Mutating a minibinder against a Rhizobium DUF982 protein

The target was a DUF982 domain-containing protein from Rhizobium.

Target sequence: MSKRRWEAPVLVICKRTGRMLMVSTTEEALNTLLNAWPVCTGKAFLRALQVCNDVEAGLRTPNEARDSFIAAAREADIPIKIAMTDSLSASELHVTAEDVTQPPLRSP

Starting minibinder sequence: SEEAEEKIQRAYRDANLEYLKGLREVYKVKSKKERKKLRKKVEKKLKKDQKKVIDKIIKIRGIKDPEEVKKYREEQYKNI

The predicted pose of the binder on its target:
């Protein structure tokens, strides 16, 4: 259901091996939280489960799932890298005033 | 040992999946007041299920000394 790719992936880094897991969809995030997370409790962890679940049910946006997943990773002290496709990486992506105020929803 | 860790991870995963199913039922209830009540019940059930997982871990890992069991429970209950 929620197989829509996020605007920018979240790279999860294993401290032990340095290997990266690219998380690009809400389904991938939910599977990672359920099957590969170092903790099974925590406020941000449970929030991320809630939000990802809501996105899978069509009740929230994929960007909300991405933000909650980032918060869960920070709570668990998991190193992450965020690919910059927004204002922080303006050199690679042109950002206009229209994008800041009300960017149009992406259409299939 | 690897089988034991896999069983433990699966037990937590099952509790979390039941929690997510419960949350989806909460969203089907139209009354805001009743959703709040049902959500509290779903969250209480998660905590109860997490305690059952802790007891399952005690069995899987073969912790039998009553004092070790008590200490392990107390430590784990701080994390849920």
């Amino acid at each position: 259901m929620s197989k829509r790719r996020w605007e920018a992936p979240v790279l999860v880094i294993c401290k032990r091996t340095g290997r990266m897991l690219m998380v690009s969809t809400t389904e991938e995030a939910l599977n990672t939280l359920l099957n590969a997370w170092p903790v099974c409790t925590g406020k941000a962890f449970l929030r991320a489960l809630q939000v990802c679940n809501d996105v899978e049910a069509g009740l929230r946006t994929p960007n909300e799932a991405r933000d909650s997943f980032i918060a869960a990773a920070r709570e668990a002290d998991i190193p992450i890298k965020i690919a910059m496709t927004d204002s922080l990486s303006a050199s690679e992506l042109h950002v206009t005033a229209e994008d800041v105020t009300q960017p149009p929803l992406r259409s299939p | 040992s690897e089988e034991a860790e896999e069983k433990i991870q699966r037990a937590y995963r099952d509790a979390n999946l039941e929690y997510l199913k419960g949350l989806r039922e909460v969203y089907k209830v139209k009354s805001k007041k009743e959703r709040k009540k049902l959500r509290k019940k779903v969250e209480k059930k998660l905590k109860k299920d997490q305690k059952k997982v802790i007891d399952k871990i005690i069995k899987i890992r073969g912790i039998k000394d009553p004092e070790e069991v008590k200490k392990y429970r107390e430590e784990q209950y701080k994390n849920i």

All structures and effects on binding were computed, not measured.

The first variant carried R13E in the binder's first helix, where arginine only grazed target L34 and N35. It was predicted to be tolerated, and the starting design remained the reference, the best design so far. Glutamate made no lasting target contact and the binder shifted its pose, so the two side chains were hard to compare directly.

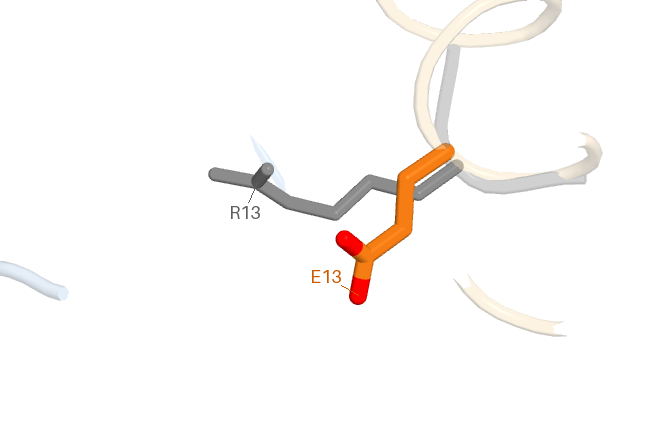
R13E, with the old binder laid onto the new pose, the old side chain gray and the new one orange; target residues, blue in close-ups, are too distant to appear. In every panel, a dashed line is a polar contact in that particular model; the text goes by what most predictions agree on, which may be fewer bonds.

L23F enlarged a first-helix leucine that rested against target Q50. The modelled interaction got weaker, and leucine stayed. The phenylalanine lay against target N53 instead, suggesting that the ring fitted poorly in the space leucine had filled.

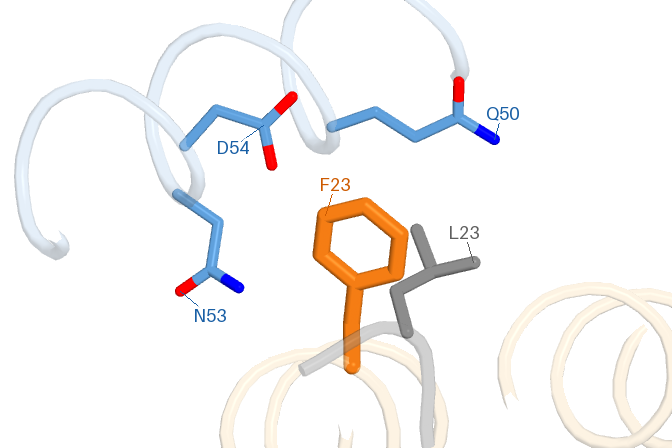
L23F with target Q50, N53 and D54.

Next along the helix, R24H replaced an arginine that was hydrogen-bonded to target N53. This variant scored below the reference. Histidine only brushed N53, probably because it was too short to preserve the bond.

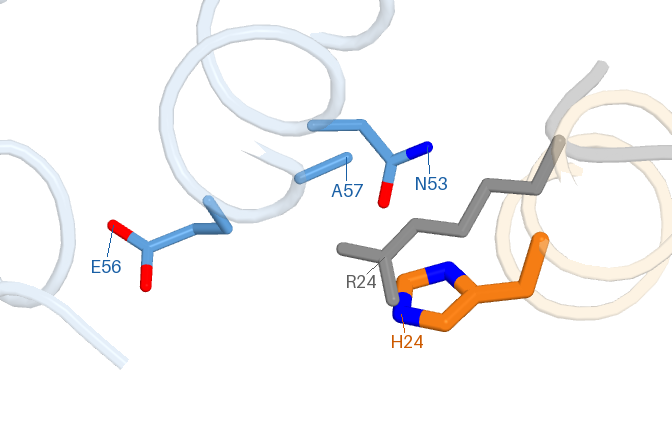
R24H with target N53, E56 and A57.

R24F exchanged the same arginine, the partner of target N53, for a nonpolar ring. The predicted loss was large. The binder could not be placed reliably, leaving no new contacts to interpret, although a phenylalanine side chain cannot supply arginine's hydrogen bond.

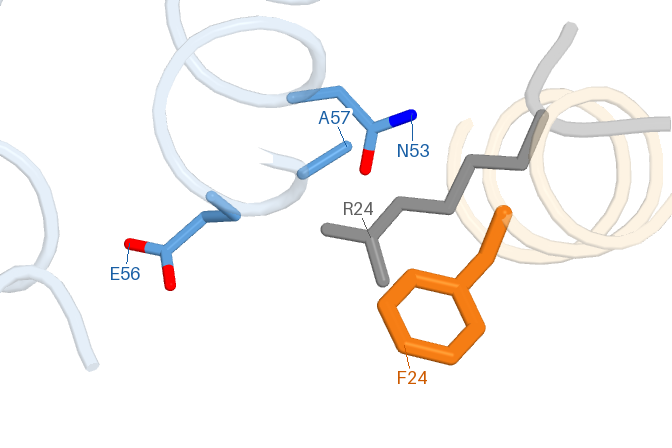
R24F with target N53, E56 and A57.

Y19P/L20I altered two first-helix neighbors: Y19 formed a hydrogen bond with target Q50, and L20 nestled against target L30, L49 and N53. The pair was predicted to be severely damaging, and no dependable binding pose emerged. Proline tends to break helices, and isoleucine branches closer to the backbone than leucine, so either mutation could have contributed.

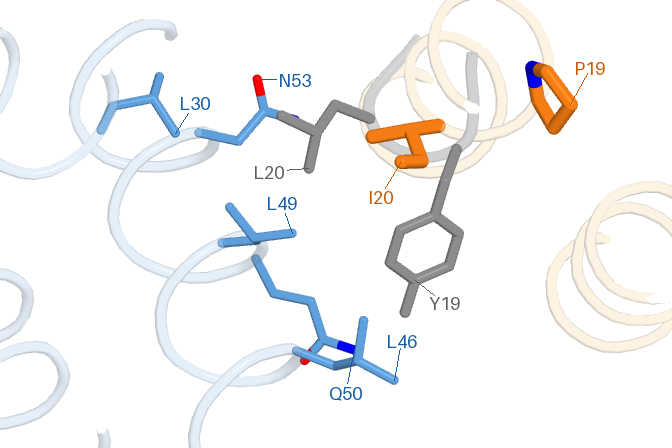
Y19P/L20I laid onto the earlier design's pose, with target L30, L46, L49, Q50 and N53.

Y12R replaced a first-helix tyrosine that lay against target C40. It was predicted to be advantageous and became the reference. Arginine kept the C40 contact, while binder Q9 and Q50 gained hydrogen bonds to the backbone of target W37 and C40, respectively, and binder R24 gained a salt bridge with target E56. The flexible side chain may have let the binder settle more closely against this target loop.

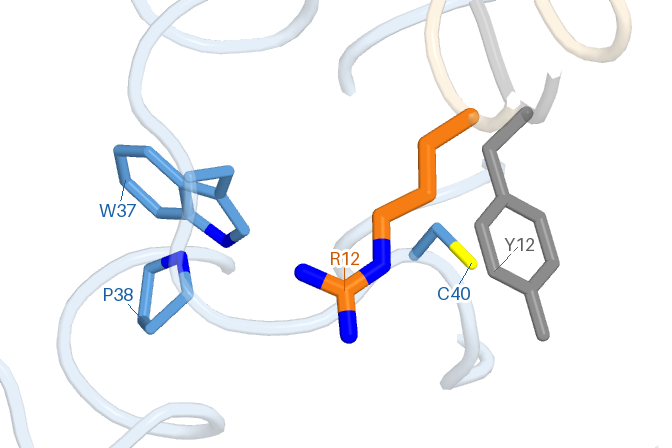
Y12R with target W37, P38 and C40.

R24H was then tried on the new reference, where R24 had both its hydrogen bond to target N53 and the salt bridge to target E56. The modelled interaction got much weaker. Histidine again made only glancing contact with N53. The penalty was plausibly greater this time because the short, mostly uncharged ring also gave up the salt bridge.

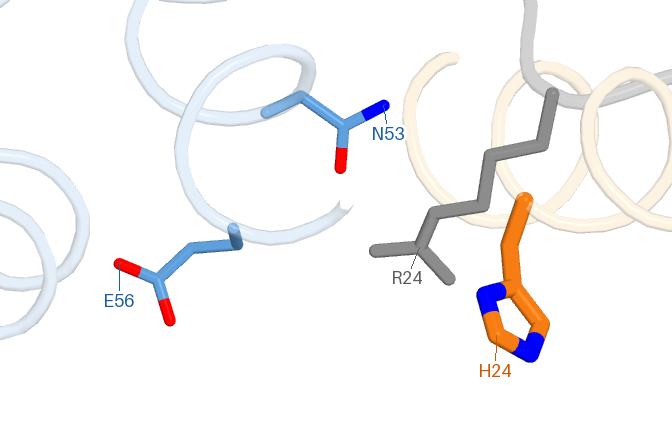
R24H with target N53 and E56.

R12L/R39Q removed two binder arginines, R12 against target C40 and the second-helix R39, then hydrogen-bonded to target Q50. The result was a predicted loss, and neither was kept. Leucine still touched C40, and binder L20 gained contact with target L30, but glutamine hardly reached target Q50. Losing polar character at position 12 or the hydrogen bond at 39 could each have mattered.

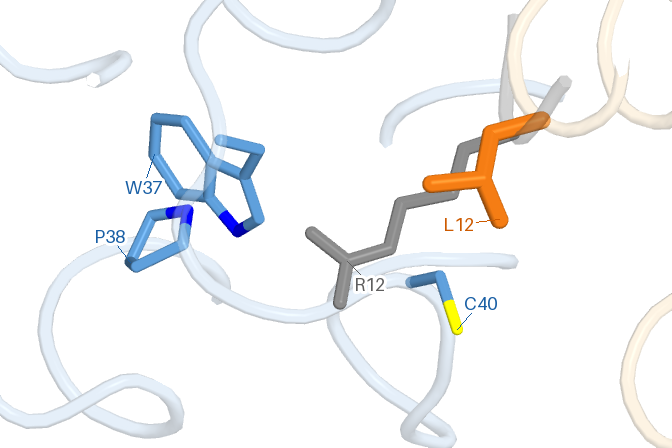
R12L with target W37, P38 and C40.

L17I reshaped a first-helix side chain that leaned on target L34. It scored about level with the reference and was not carried forward. Isoleucine preserved the nonpolar contact, suggesting that either shape suited L34. The hydrogen bond from binder Q50 to the backbone of target C40 disappeared at no evident cost.

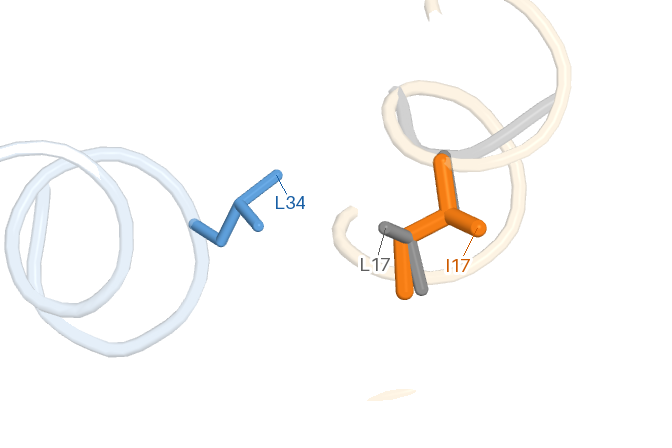
L17I with target L34.

Y27R/I80L paired a first-helix mutation with one at the binder's C-terminus. Y27 had hydrogen-bonded to target D54 and lain against D54 and L59, while I80 had no persistent partner. The modelled interaction got stronger, and both mutations entered the reference. R27 formed a salt bridge with D54 and touched target A57 and L59, and L80 met target T41. Charge pairing and the added packing were both plausible causes, but neither mutation was tested alone.

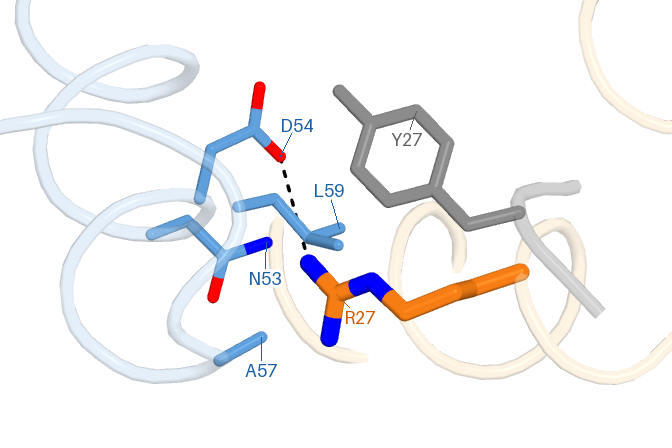
Y27R with target N53, D54, A57 and L59.

K32P replaced a second-helix lysine that had no regular contact with the target. The mutation was predicted to be tolerated but was not adopted. Proline also stayed clear of the target. Its position, probably near the start of the helix, may have spared the fold, since proline is most easily accommodated in a helix's first turn.

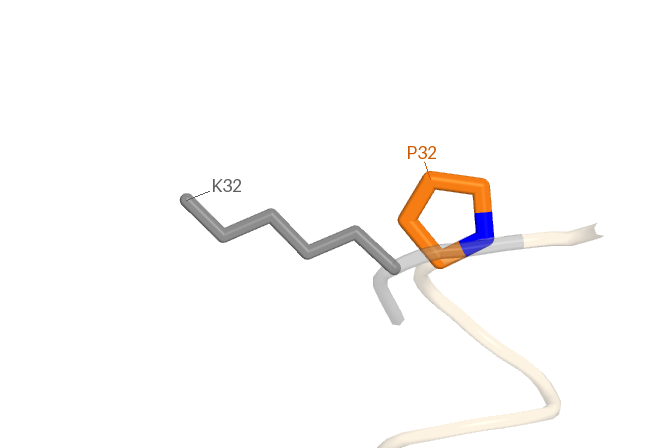
K32P, with no target residue near enough to draw.

A15M lengthened a first-helix alanine that did not consistently reach the target. This brought a predicted gain, and the variant became the reference. Methionine reached target C40, and binder N79 gained contact with target G42. The long, nonpolar side chain likely filled space beside the loop that alanine had left empty.

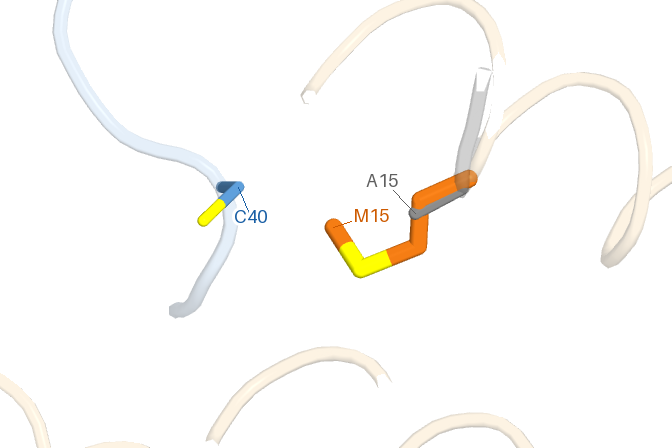
A15M with target C40.

R13L/R39Y changed both the first and second helices. In this reference, binder R13 touched target L34 and hydrogen-bonded to target N35, whereas binder R39 merely skimmed target Q50. The variant scored far below the reference. Leucine kept L34 but lost the N35 bond, tyrosine hydrogen-bonded to target Q50, and binder Y19 and L20 picked up target L49 and L34, respectively. These contacts did not readily explain so large a drop, particularly as R13E had been tolerated in the starting design.

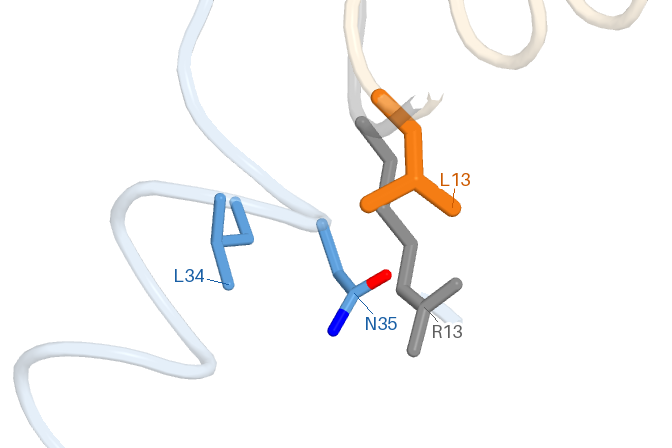
R13L with target L34 and N35.

R12H/R24E replaced two first-helix arginines. By now R12 lay along target P38, V39 and C40 and hydrogen-bonded to the backbone of target W37 and P38, while R24 rested on target N53 and hydrogen-bonded to it. The pair was predicted to be damaging. Histidine retained only C40, and glutamate scarcely met N53. Binder Q9 moved its hydrogen bond from the backbone of target W37 to that of N35, and binder Y19 left target Q50 for target L46. The loss of both arginines' hydrogen bonds was a likely cause, though their shares could not be separated.

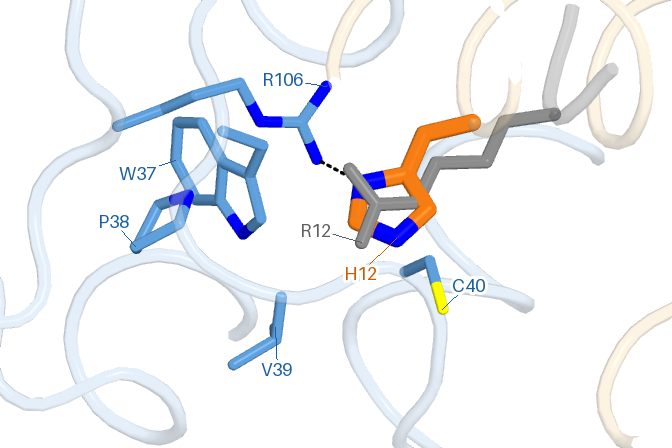
R12H with target W37, P38, V39, C40 and R106.

A11L enlarged a first-helix alanine with no stable target contact. The modelled interaction was essentially unchanged, and alanine stayed. Leucine found no partner either, presumably because this position faced away from the target.

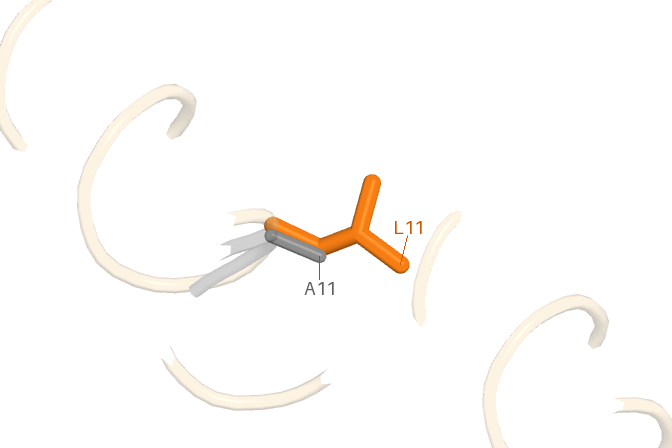
A11L, with no target residue near enough to draw.

Q76H replaced a third-helix glutamine that lightly touched target T41. It scored about the same as the reference and was left out. Histidine remained just as marginal, and binder N79 lost its contact with T41, suggesting some latitude at this edge of the interface.

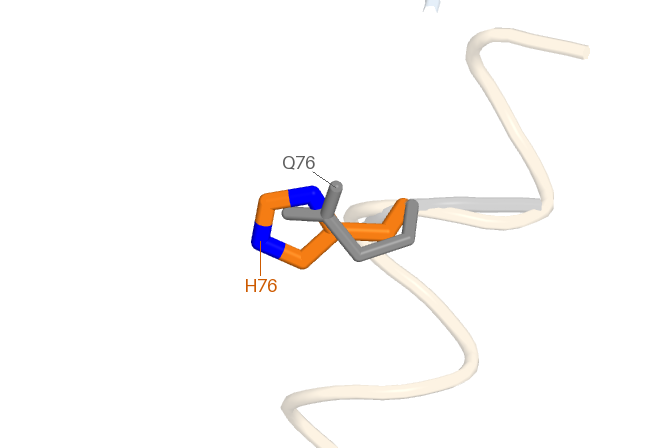
Q76H, with the old binder laid onto the new pose and no target residue near enough to draw.

The best design overall carried Y12R/A15M/Y27R/I80L. It scored far above the starting design, and its interface was predicted with confidence.

Final minibinder sequence: SEEAEEKIQRARRDMNLEYLKGLREVRKVKSKKERKKLRKKVEKKLKKDQKKVIDKIIKIRGIKDPEEVKKYREEQYKNL

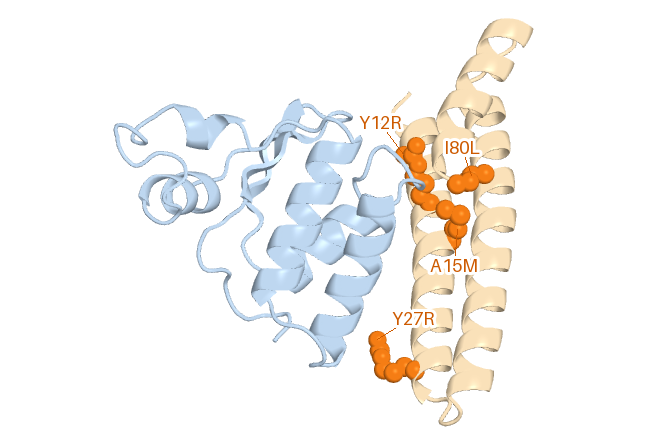
The final complex, with the target pale blue, the binder pale orange and the side chains that differ from the start as orange spheres.

Against this target, the predictions favored a binder whose first helix carried most of the interface. Facing the target loop from W37 to C40, they preferred arginine at binder position 12, able to donate hydrogen bonds to the backbone alongside binder Q9, and methionine at 15 to cover C40. In the middle, binder N16, L17, L20 and L23 lay across target L34, F45, L49, Q50 and N53, while binder R13 and Y19 hydrogen-bonded to target N35 and Q50. Leucine or isoleucine served at 17, and leucine was preferred over phenylalanine at 23.

Farther along, the predictions favored long, positive side chains: arginine at 24 for target N53, and arginine at 27 for target D54, the latter supported only together with L80. Outside the first helix, binder L46 met target L46, and binder Q50, N79 and L80 lined the target loop from C40 to G42.

The predictions argued against replacing binder R24, since every variant that did so scored lower. They also disfavored Y19P/L20I, R13L/R39Y and both pairs that removed binder R12, without isolating a single cause. Added bulk was favored at binder position 15, where it reached the target, and made no appreciable difference at 11, where it did not.